Side-chain replacements in a minibinder against an RsbRD N-terminal domain protein

The binder covers a mostly helical surface of its target, a bacterial protein annotated as containing the N-terminal domain of the RsbT co-antagonist RsbRD. Aliphatic and aromatic side chains form the middle of this surface, with arginines and glutamates around its edges.

Target sequence: MVSQRLIDLVERSGEELTNRLVKDLLAREETRHLRELRHNRLYAQVYDVYNMLNSWLNSAMTKGKIVEHYVEMGREKYNEGIPLSEVIMTLMLIKRHLWLFAIEKKVFEPERNVENVLELNNRVVFFFDRIIWCVSVGYEGEQKEDTYRA

Starting binder, 67 residues: MSEEEKKKIRKEDRKLLNSLFKYLRKPAKESKNPNALKIVDVISVSFRESIRAVNFDDDDDEEEEEE

A model of the two together, with the target as the first chain:
């Protein structure tokens, strides 16, 4: 089953995925402010997204828990001084690196039923769409509170 | 990262995507589902968009895909 092959890949190769993504983020001008974070903090935040995706794909995570988690991530990124555009770009890059890695590791080649690949794609897209919205909500909420405190 | 490095990365990404979708067309042609080839096309668009959305100058690459 293609979804189980992706889950297994992310579980066994999460460090490699995270290392590739962090290297890309630190090299890009579009995410330059992430260079100000401690490396172990950036690594942990990226690794967490891959772990949360895996829990979502395993049906081990509820929608409510995802909302709570990524709204809080949005607040944290505001307080760390990271522009919202860079937070969103990071989430988009996490999905990009996931797909390229899965293709490289031949996750899709054993699949005989292309409907299963479409269904997996839809589930991954849903996860990233949801967390992008949640992060934006948390970020904007924290920004509004900070303005009142000033 | 230089524009030349970005362009090389985009070309390598495109090669991986192209190889995948060539591979998926075989089981789609053999499928009992009459829409299986259209499904491969939908998957292709979704993956390519996910990969291209992070590159602001991606529009320049379309001319090189016509081979």
């Amino acid at each position: 089953m293609v979804s189980q092959r992706l889950i297994d890949l992310v579980e066994r190769s999460g460090e490699e995925l995270t290392n590739r993504l962090v290297k890309d983020l630190l090299a890009r001008e579009e995410t330059r402010h992430l260079r100000e974070l401690r490396h172990n903090r950036l690594y942990a935040q990226v690794y967490d997204v891959y772990n949360m995706l895996n829990s979502w794909l395993n049906s081990a995570m509820t929608k409510g828990k995802i909302v709570e988690h990524y709204v809080e991530m949005g607040r944290e990124k505001y307080n760390e001084g990271i522009p919202l555009s860079e937070v969103i770009m990071t989430l988009m890059l996490i999905k990009r690196h996931l797909w390229l890695f899965a293709i490289e590791k031949k996750v899709f080649e054993p699949e005989r039923n292309v409907e299963n690949v479409l269904e997996l794609n839809n589930r991954v897209v849903f996860f990233f769409d949801r967390i992008i919205w949640c992060v934006s909500v948390g970020y904007e909420g924290e920004q509004k509170e900070d303005t009142y405190r000033a | 990262m230089s524009e030349e490095e970005k362009k090389k990365i985009r070309k390598e990404d495109r090669k991986l995507l192209n190889s995948l979708f060539k591979y998926l067309r075989k089981p789609a042609k053999e499928s009992k589902n009459p829409n299986a080839l259209k499904i491969v096309d939908v998957i292709s668009v979704s993956f390519r968009e996910s990969i291209r959305a992070v590159n602001f100058d991606d529009d320049d690459d379309e001319e090189e895909e016509e081979e």

The binder's first helix places L16 and L20 against target I103 and pairs D13 with target R96. Its second helix lays I39, V40 and I43 over the patch formed by target V114, V117 and L118, and sets F47 beside target W99. All structures are predicted, and every binding outcome is computed from them rather than measured. Each variant makes its replacements in the best design so far and is compared with it.

(1) With F47->K, the binder is predicted to bind less tightly. The phenylalanine rests against target W99, I103, F108 and N121, whereas the lysine keeps only the W99 packing and forms a hydrogen bond to N121. That bond probably does not repay the cost of placing a charge in a largely nonpolar site, and the starting design stays.

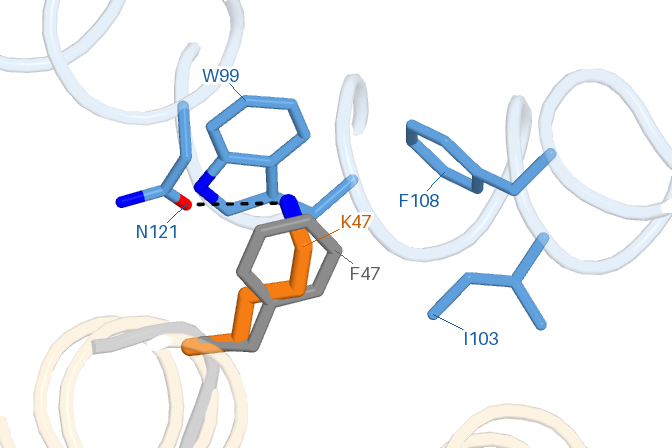
F47->K beside target W99, I103, F108 and N121, with the old side chain in gray, the new one in orange and target residues in blue. Only one of the repeated predictions is pictured each time, with dashes for its possible hydrogen bonds; only those that persist from model to model count as bonds in the text.

(2) The predicted effect of L16->Y and L20->I together is neutral. The tyrosine retains the contact with target I103 and extends to L100, while the isoleucine meets target I103 and F108 as the leucine does. The patch seems to accept either pair of hydrophobic shapes, and neither replacement is kept.

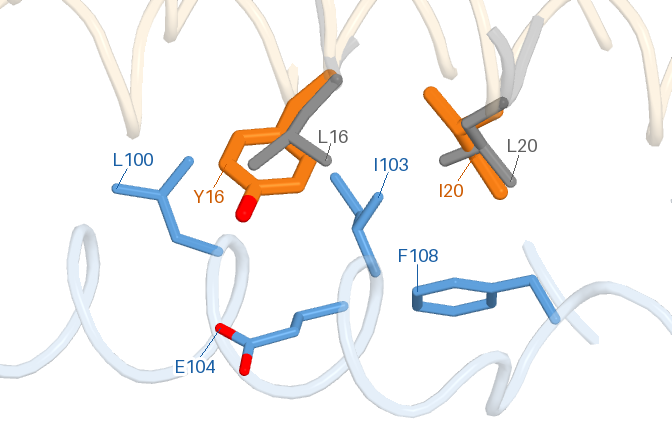
L16->Y and L20->I with target L100, I103, E104 and F108.

(3) For I39->L, predicted affinity goes down. Both side chains touch target V114 and E115, but only the isoleucine reaches L118. Since the two are isomers, the loss probably reflects shape, with the branch in leucine lying one carbon farther from the backbone. I39 stays.

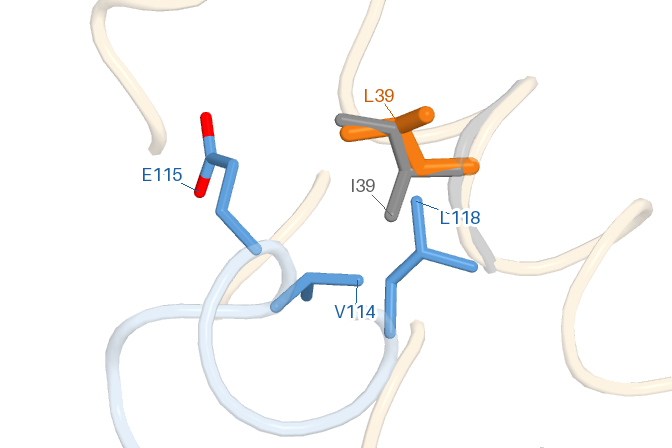
I39->L with target V114, E115 and L118.

(4) With D13->G and I43->S, the binder is expected to bind far less tightly, and the pair is dropped. Glycine cannot make the salt bridge to target R96, and serine lacks the hydrocarbon bulk that covers target V117 and L118. The model no longer places the binder reliably, so there are no new contacts to inspect, and the loss cannot be divided between the replacements.

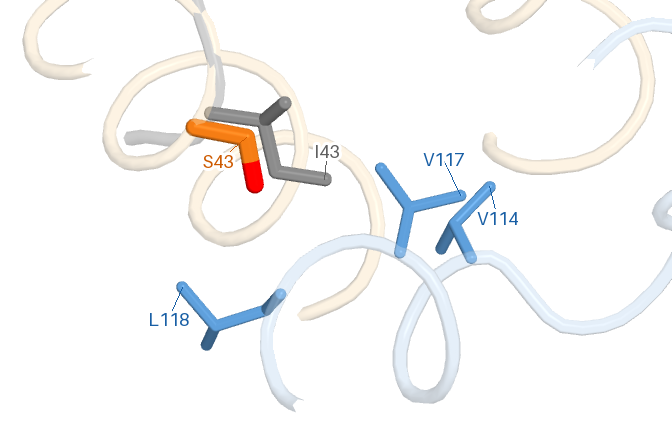
I43->S with target V114, V117 and L118.

(5) The effect of N33->D is a reduction in predicted binding. This loop asparagine forms a hydrogen bond to target E115, and aspartate puts a negative charge beside that glutamate instead. Repulsion may contribute, though the structure alone cannot show how consistent a cost it carries. The replacement is not adopted.

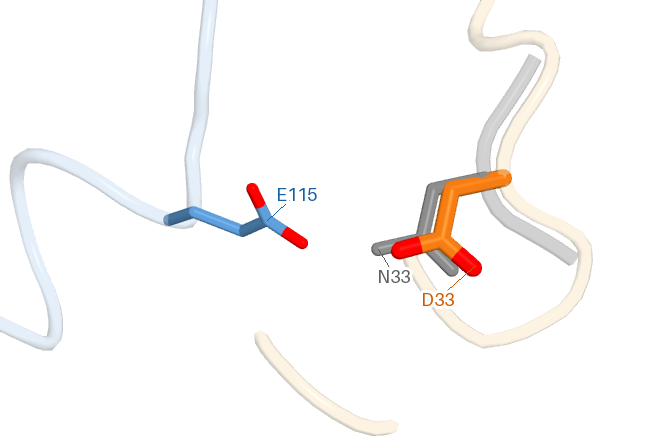
N33->D beside target E115.

(6) For I39->V, predicted affinity is about level, and I39 is retained. Although smaller, valine preserves the contacts with target V114, E115 and L118. Like isoleucine and unlike leucine, it branches at the beta carbon, which suggests that this geometry matters more here than size.

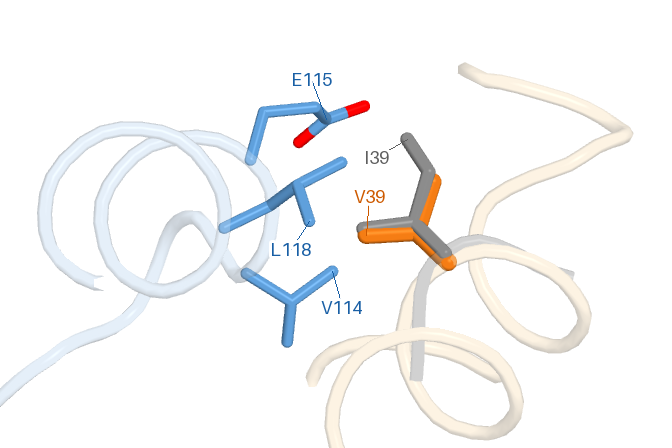
I39->V with target V114, E115 and L118.

(7) With A53->S, the binder is predicted to bind more tightly, and this variant becomes the best design so far. Either residue only grazes target M92, so local contacts do not explain the gain. Nearby, binder S50 now meets target K95, and binder I51 trades its packing on target R96 for a backbone hydrogen bond to it and a contact with W99. The second helix may be seated a little differently.

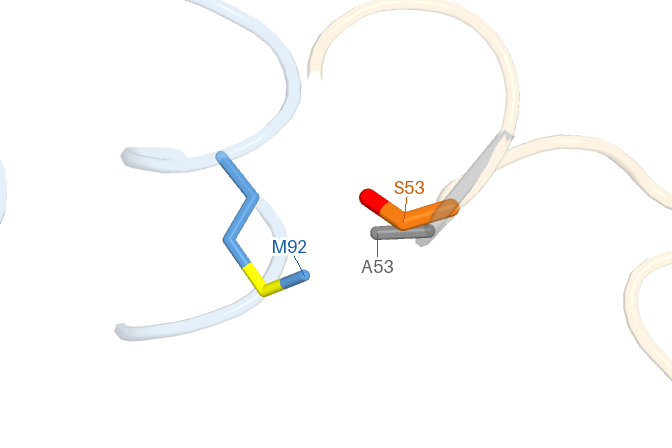
A53->S near target M92.

(8) The computed effect of I9->E and V42->R is neutral. I9 only brushes target R96, whereas the glutamate forms salt bridges with both R28 and R96 of the target. The arginine at 42 lies more fully against target L118 than the valine does. These additions bring no net gain, perhaps because exposed charges are already well served by water, and the pair is not kept.

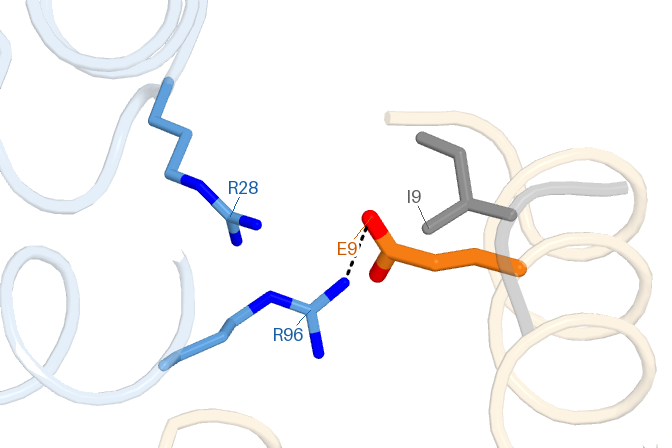
I9->E with target R28 and R96.

(9) For I9->M and V42->L, predicted affinity falls. The methionine makes only glancing contact with target R28 and R96, and the leucine engages target L118 as marginally as the valine. Neither builds useful nonpolar packing, but the contacts do not explain an actual decline. Both are discarded.

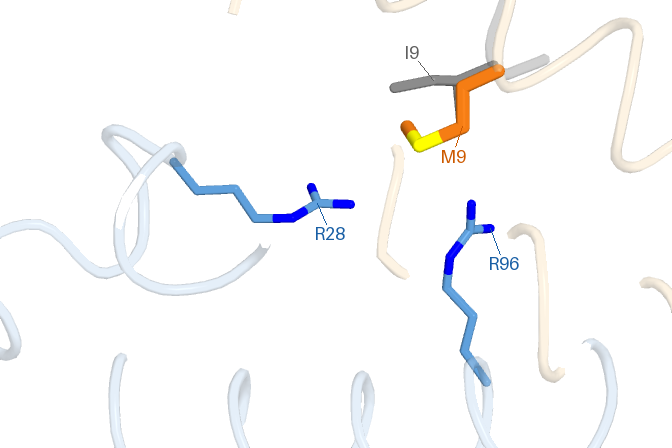
I9->M with target R28 and R96.

(10) With A36->D, the modelled binder holds the target less tightly. The aspartate makes fuller contact with target V114 than the alanine but brings its charge close to target E115. Binder A28 also loses its packing on V114, and binder N33 its packing on E115. In this setting the repulsion and lost packing may outweigh the new contact, and A36 stays.

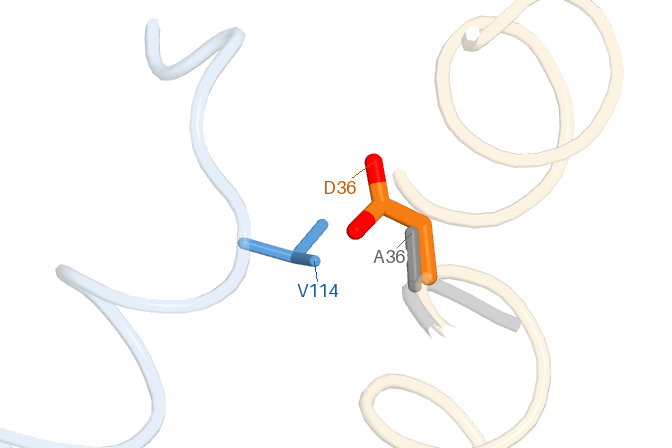
A36->D beside target V114.

(11) The effect of Y23->N and F47->L is a reduction in expected binding. The asparagine stays against target E109 and adds a hydrogen bond to it. The leucine keeps target W99 but gives up F108 and N121. A poorer fit at 47 is plausible, although either replacement could be responsible, and neither is carried forward.

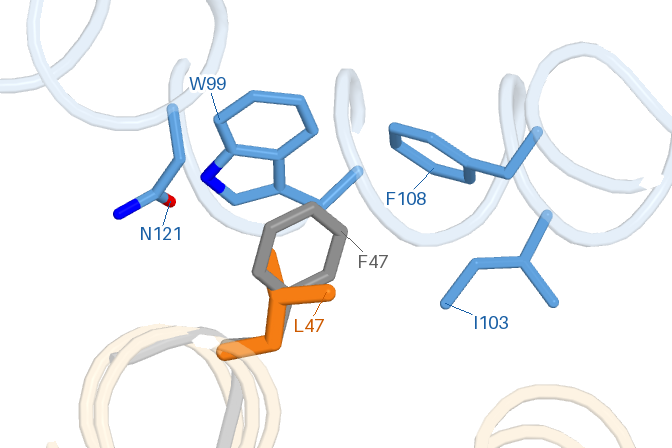
F47->L with target W99, I103, F108 and N121.

(12) For N33->D and F47->M, predicted affinity holds about steady. The aspartate again exchanges a hydrogen bond for like-charge proximity to target E115, while the methionine keeps target W99 and F108 and loses N121. The penalty seen with N33->D alone is not evident, so it seems to depend on context. The best design so far is unchanged.

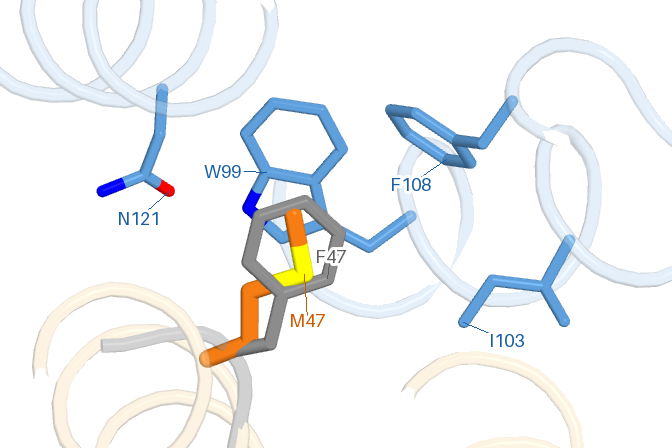
F47->M with target W99, I103, F108 and N121.

(13) With F47->Y, the binder is predicted to bind far less tightly, and the replacement is rejected. The tyrosine touches target W99, F108 and N121, just as the phenylalanine does. Nearby, binder S50 loses target K95 and binder I51 loses its backbone hydrogen bond to R96, but the contacts do not account for so large a drop. The added hydroxyl may crowd the site or be buried without a partner.

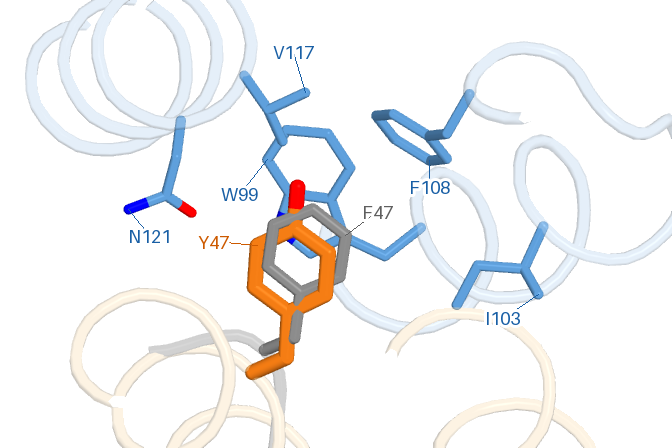
F47->Y with target W99, I103, F108, V117 and N121.

(14) The predicted effect of Y23->T and I51->Y is neutral. Threonine still rests against target E109. The tyrosine at 51 keeps the backbone hydrogen bond to target R96 and the contact with L100, while its ring lies on R96 in place of the isoleucine's contact with W99. Both positions appear to tolerate a change of size, at least together, and the pair is set aside.

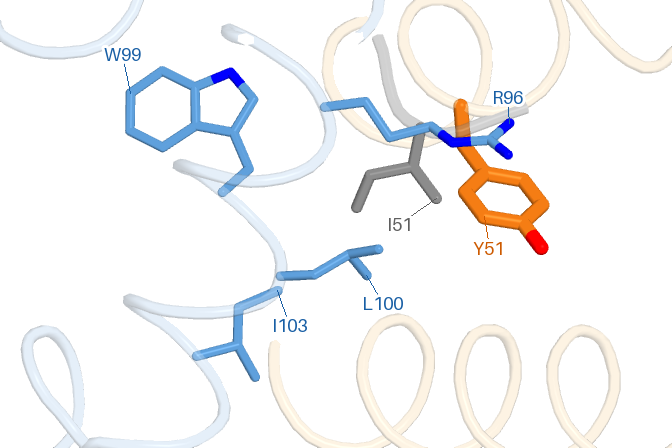
I51->Y with target R96, W99, L100 and I103.

(15) For F47->M alone, predicted affinity is essentially unchanged, and F47 stays. The methionine again covers target W99 and F108 without reaching N121. An aromatic ring therefore seems dispensable, and a flexible, uncharged chain may adapt to this site more readily than lysine or tyrosine.

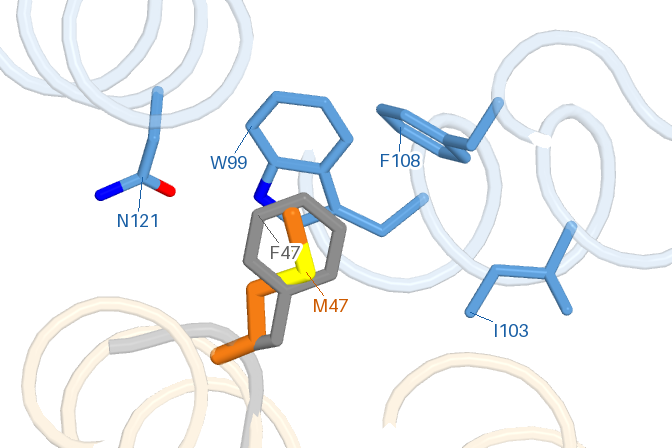
F47->M with target W99, I103, F108 and N121.

(16) With D13->S and Y23->F, the binder is expected to bind less tightly. Serine reduces the salt bridge with target R96 to a hydrogen bond, while phenylalanine preserves the tyrosine's packing on target E109. The lost charge pair is the likelier cause, consistent with variant 4, but neither variant isolates it. Both original residues remain.

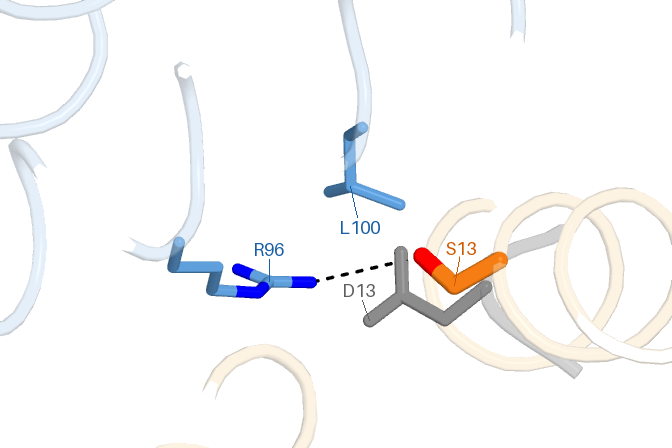
D13->S with target R96 and L100.

(17) The effect of P27->V and A36->D is an improvement in predicted binding, and both enter the best design so far. Valine touches target R112 as proline does, and binder Y23 gains a hydrogen bond to the backbone of target E111. The aspartate again meets target V114 and sits near E115, with which binder N33 loses contact. Because A36->D alone is unfavorable in the same background, the valine appears to make the difference, perhaps by relieving a proline distortion in the first helix. It is not tested without D36.

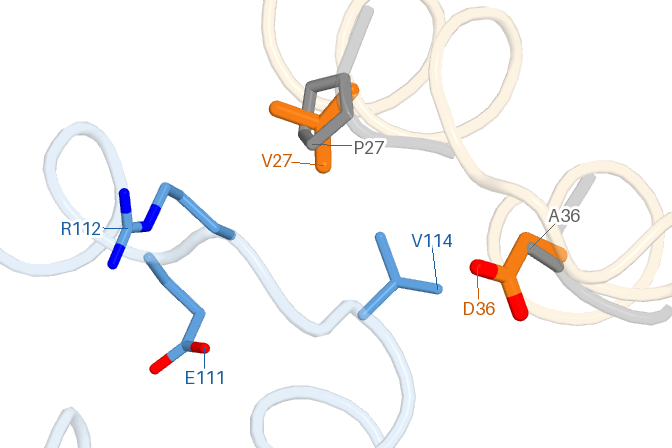
P27->V and A36->D with target E111, R112 and V114.

(18) For K6->R and F47->M, predicted affinity rises, and both are carried forward. The lysine has no persistent partner, whereas the arginine forms a salt bridge with target E30 despite lying near target R28. The methionine now touches only target W99, while binder L16 gains target L100 and binder V27 gains V114. The earlier neutral result for F47->M points toward the arginine, but the background has changed and the credit remains uncertain.

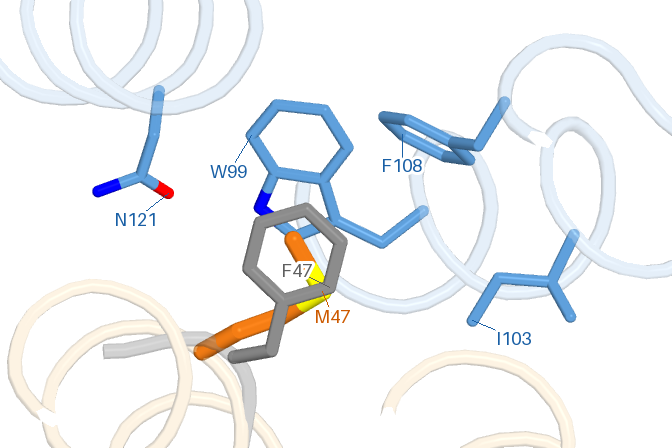
F47->M with target W99, I103, F108 and N121.

The best design overall is variant 18, which carries K6->R, P27->V, A36->D, F47->M and A53->S. Its interface is modelled with confidence, and its predicted binding is far better than that of the starting design.

Final binder: MSEEERKKIRKEDRKLLNSLFKYLRKVAKESKNPNDLKIVDVISVSMRESIRSVNFDDDDDEEEEEE

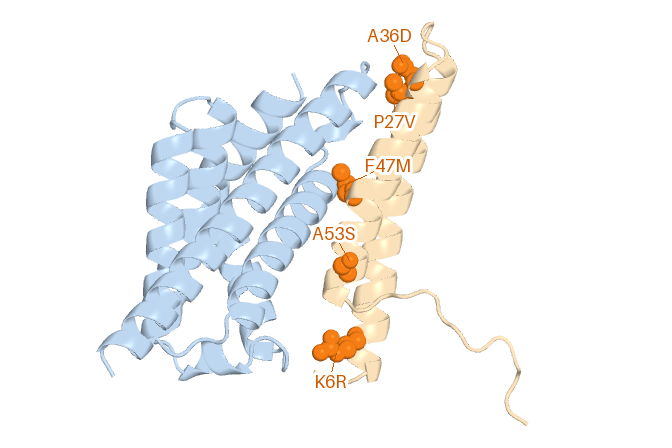
The final complex, with the target in pale blue, the binder in pale orange and the side chains that differ from the start as orange spheres.

The predictions favor a binder that covers the target's hydrophobic middle with well-fitted nonpolar side chains. Binder positions 16 and 20 lie over target L100, I103 and F108, while 39, 40 and 43 cover target V114, V117 and L118, with beta-branched isoleucine or valine preferred at 39. Position 47, beside target W99, suits phenylalanine or methionine. Binder I51 and V54 extend the packing toward target R96, M89, M92 and L93.

At the edges, the models favor keeping an acid at binder position 13 opposite target R96. They also favor serine at 53 and, in the combinations tested, valine at 27 and an arginine at 6 that reaches target E30. The replacements to avoid are lysine or tyrosine at 47, possibly leucine there too, leucine at 39, and the joint removal of the charge at 13 and the bulk at 43. Acids facing target E115 call for caution, since each lowers predicted binding when introduced alone and is tolerated only alongside another replacement.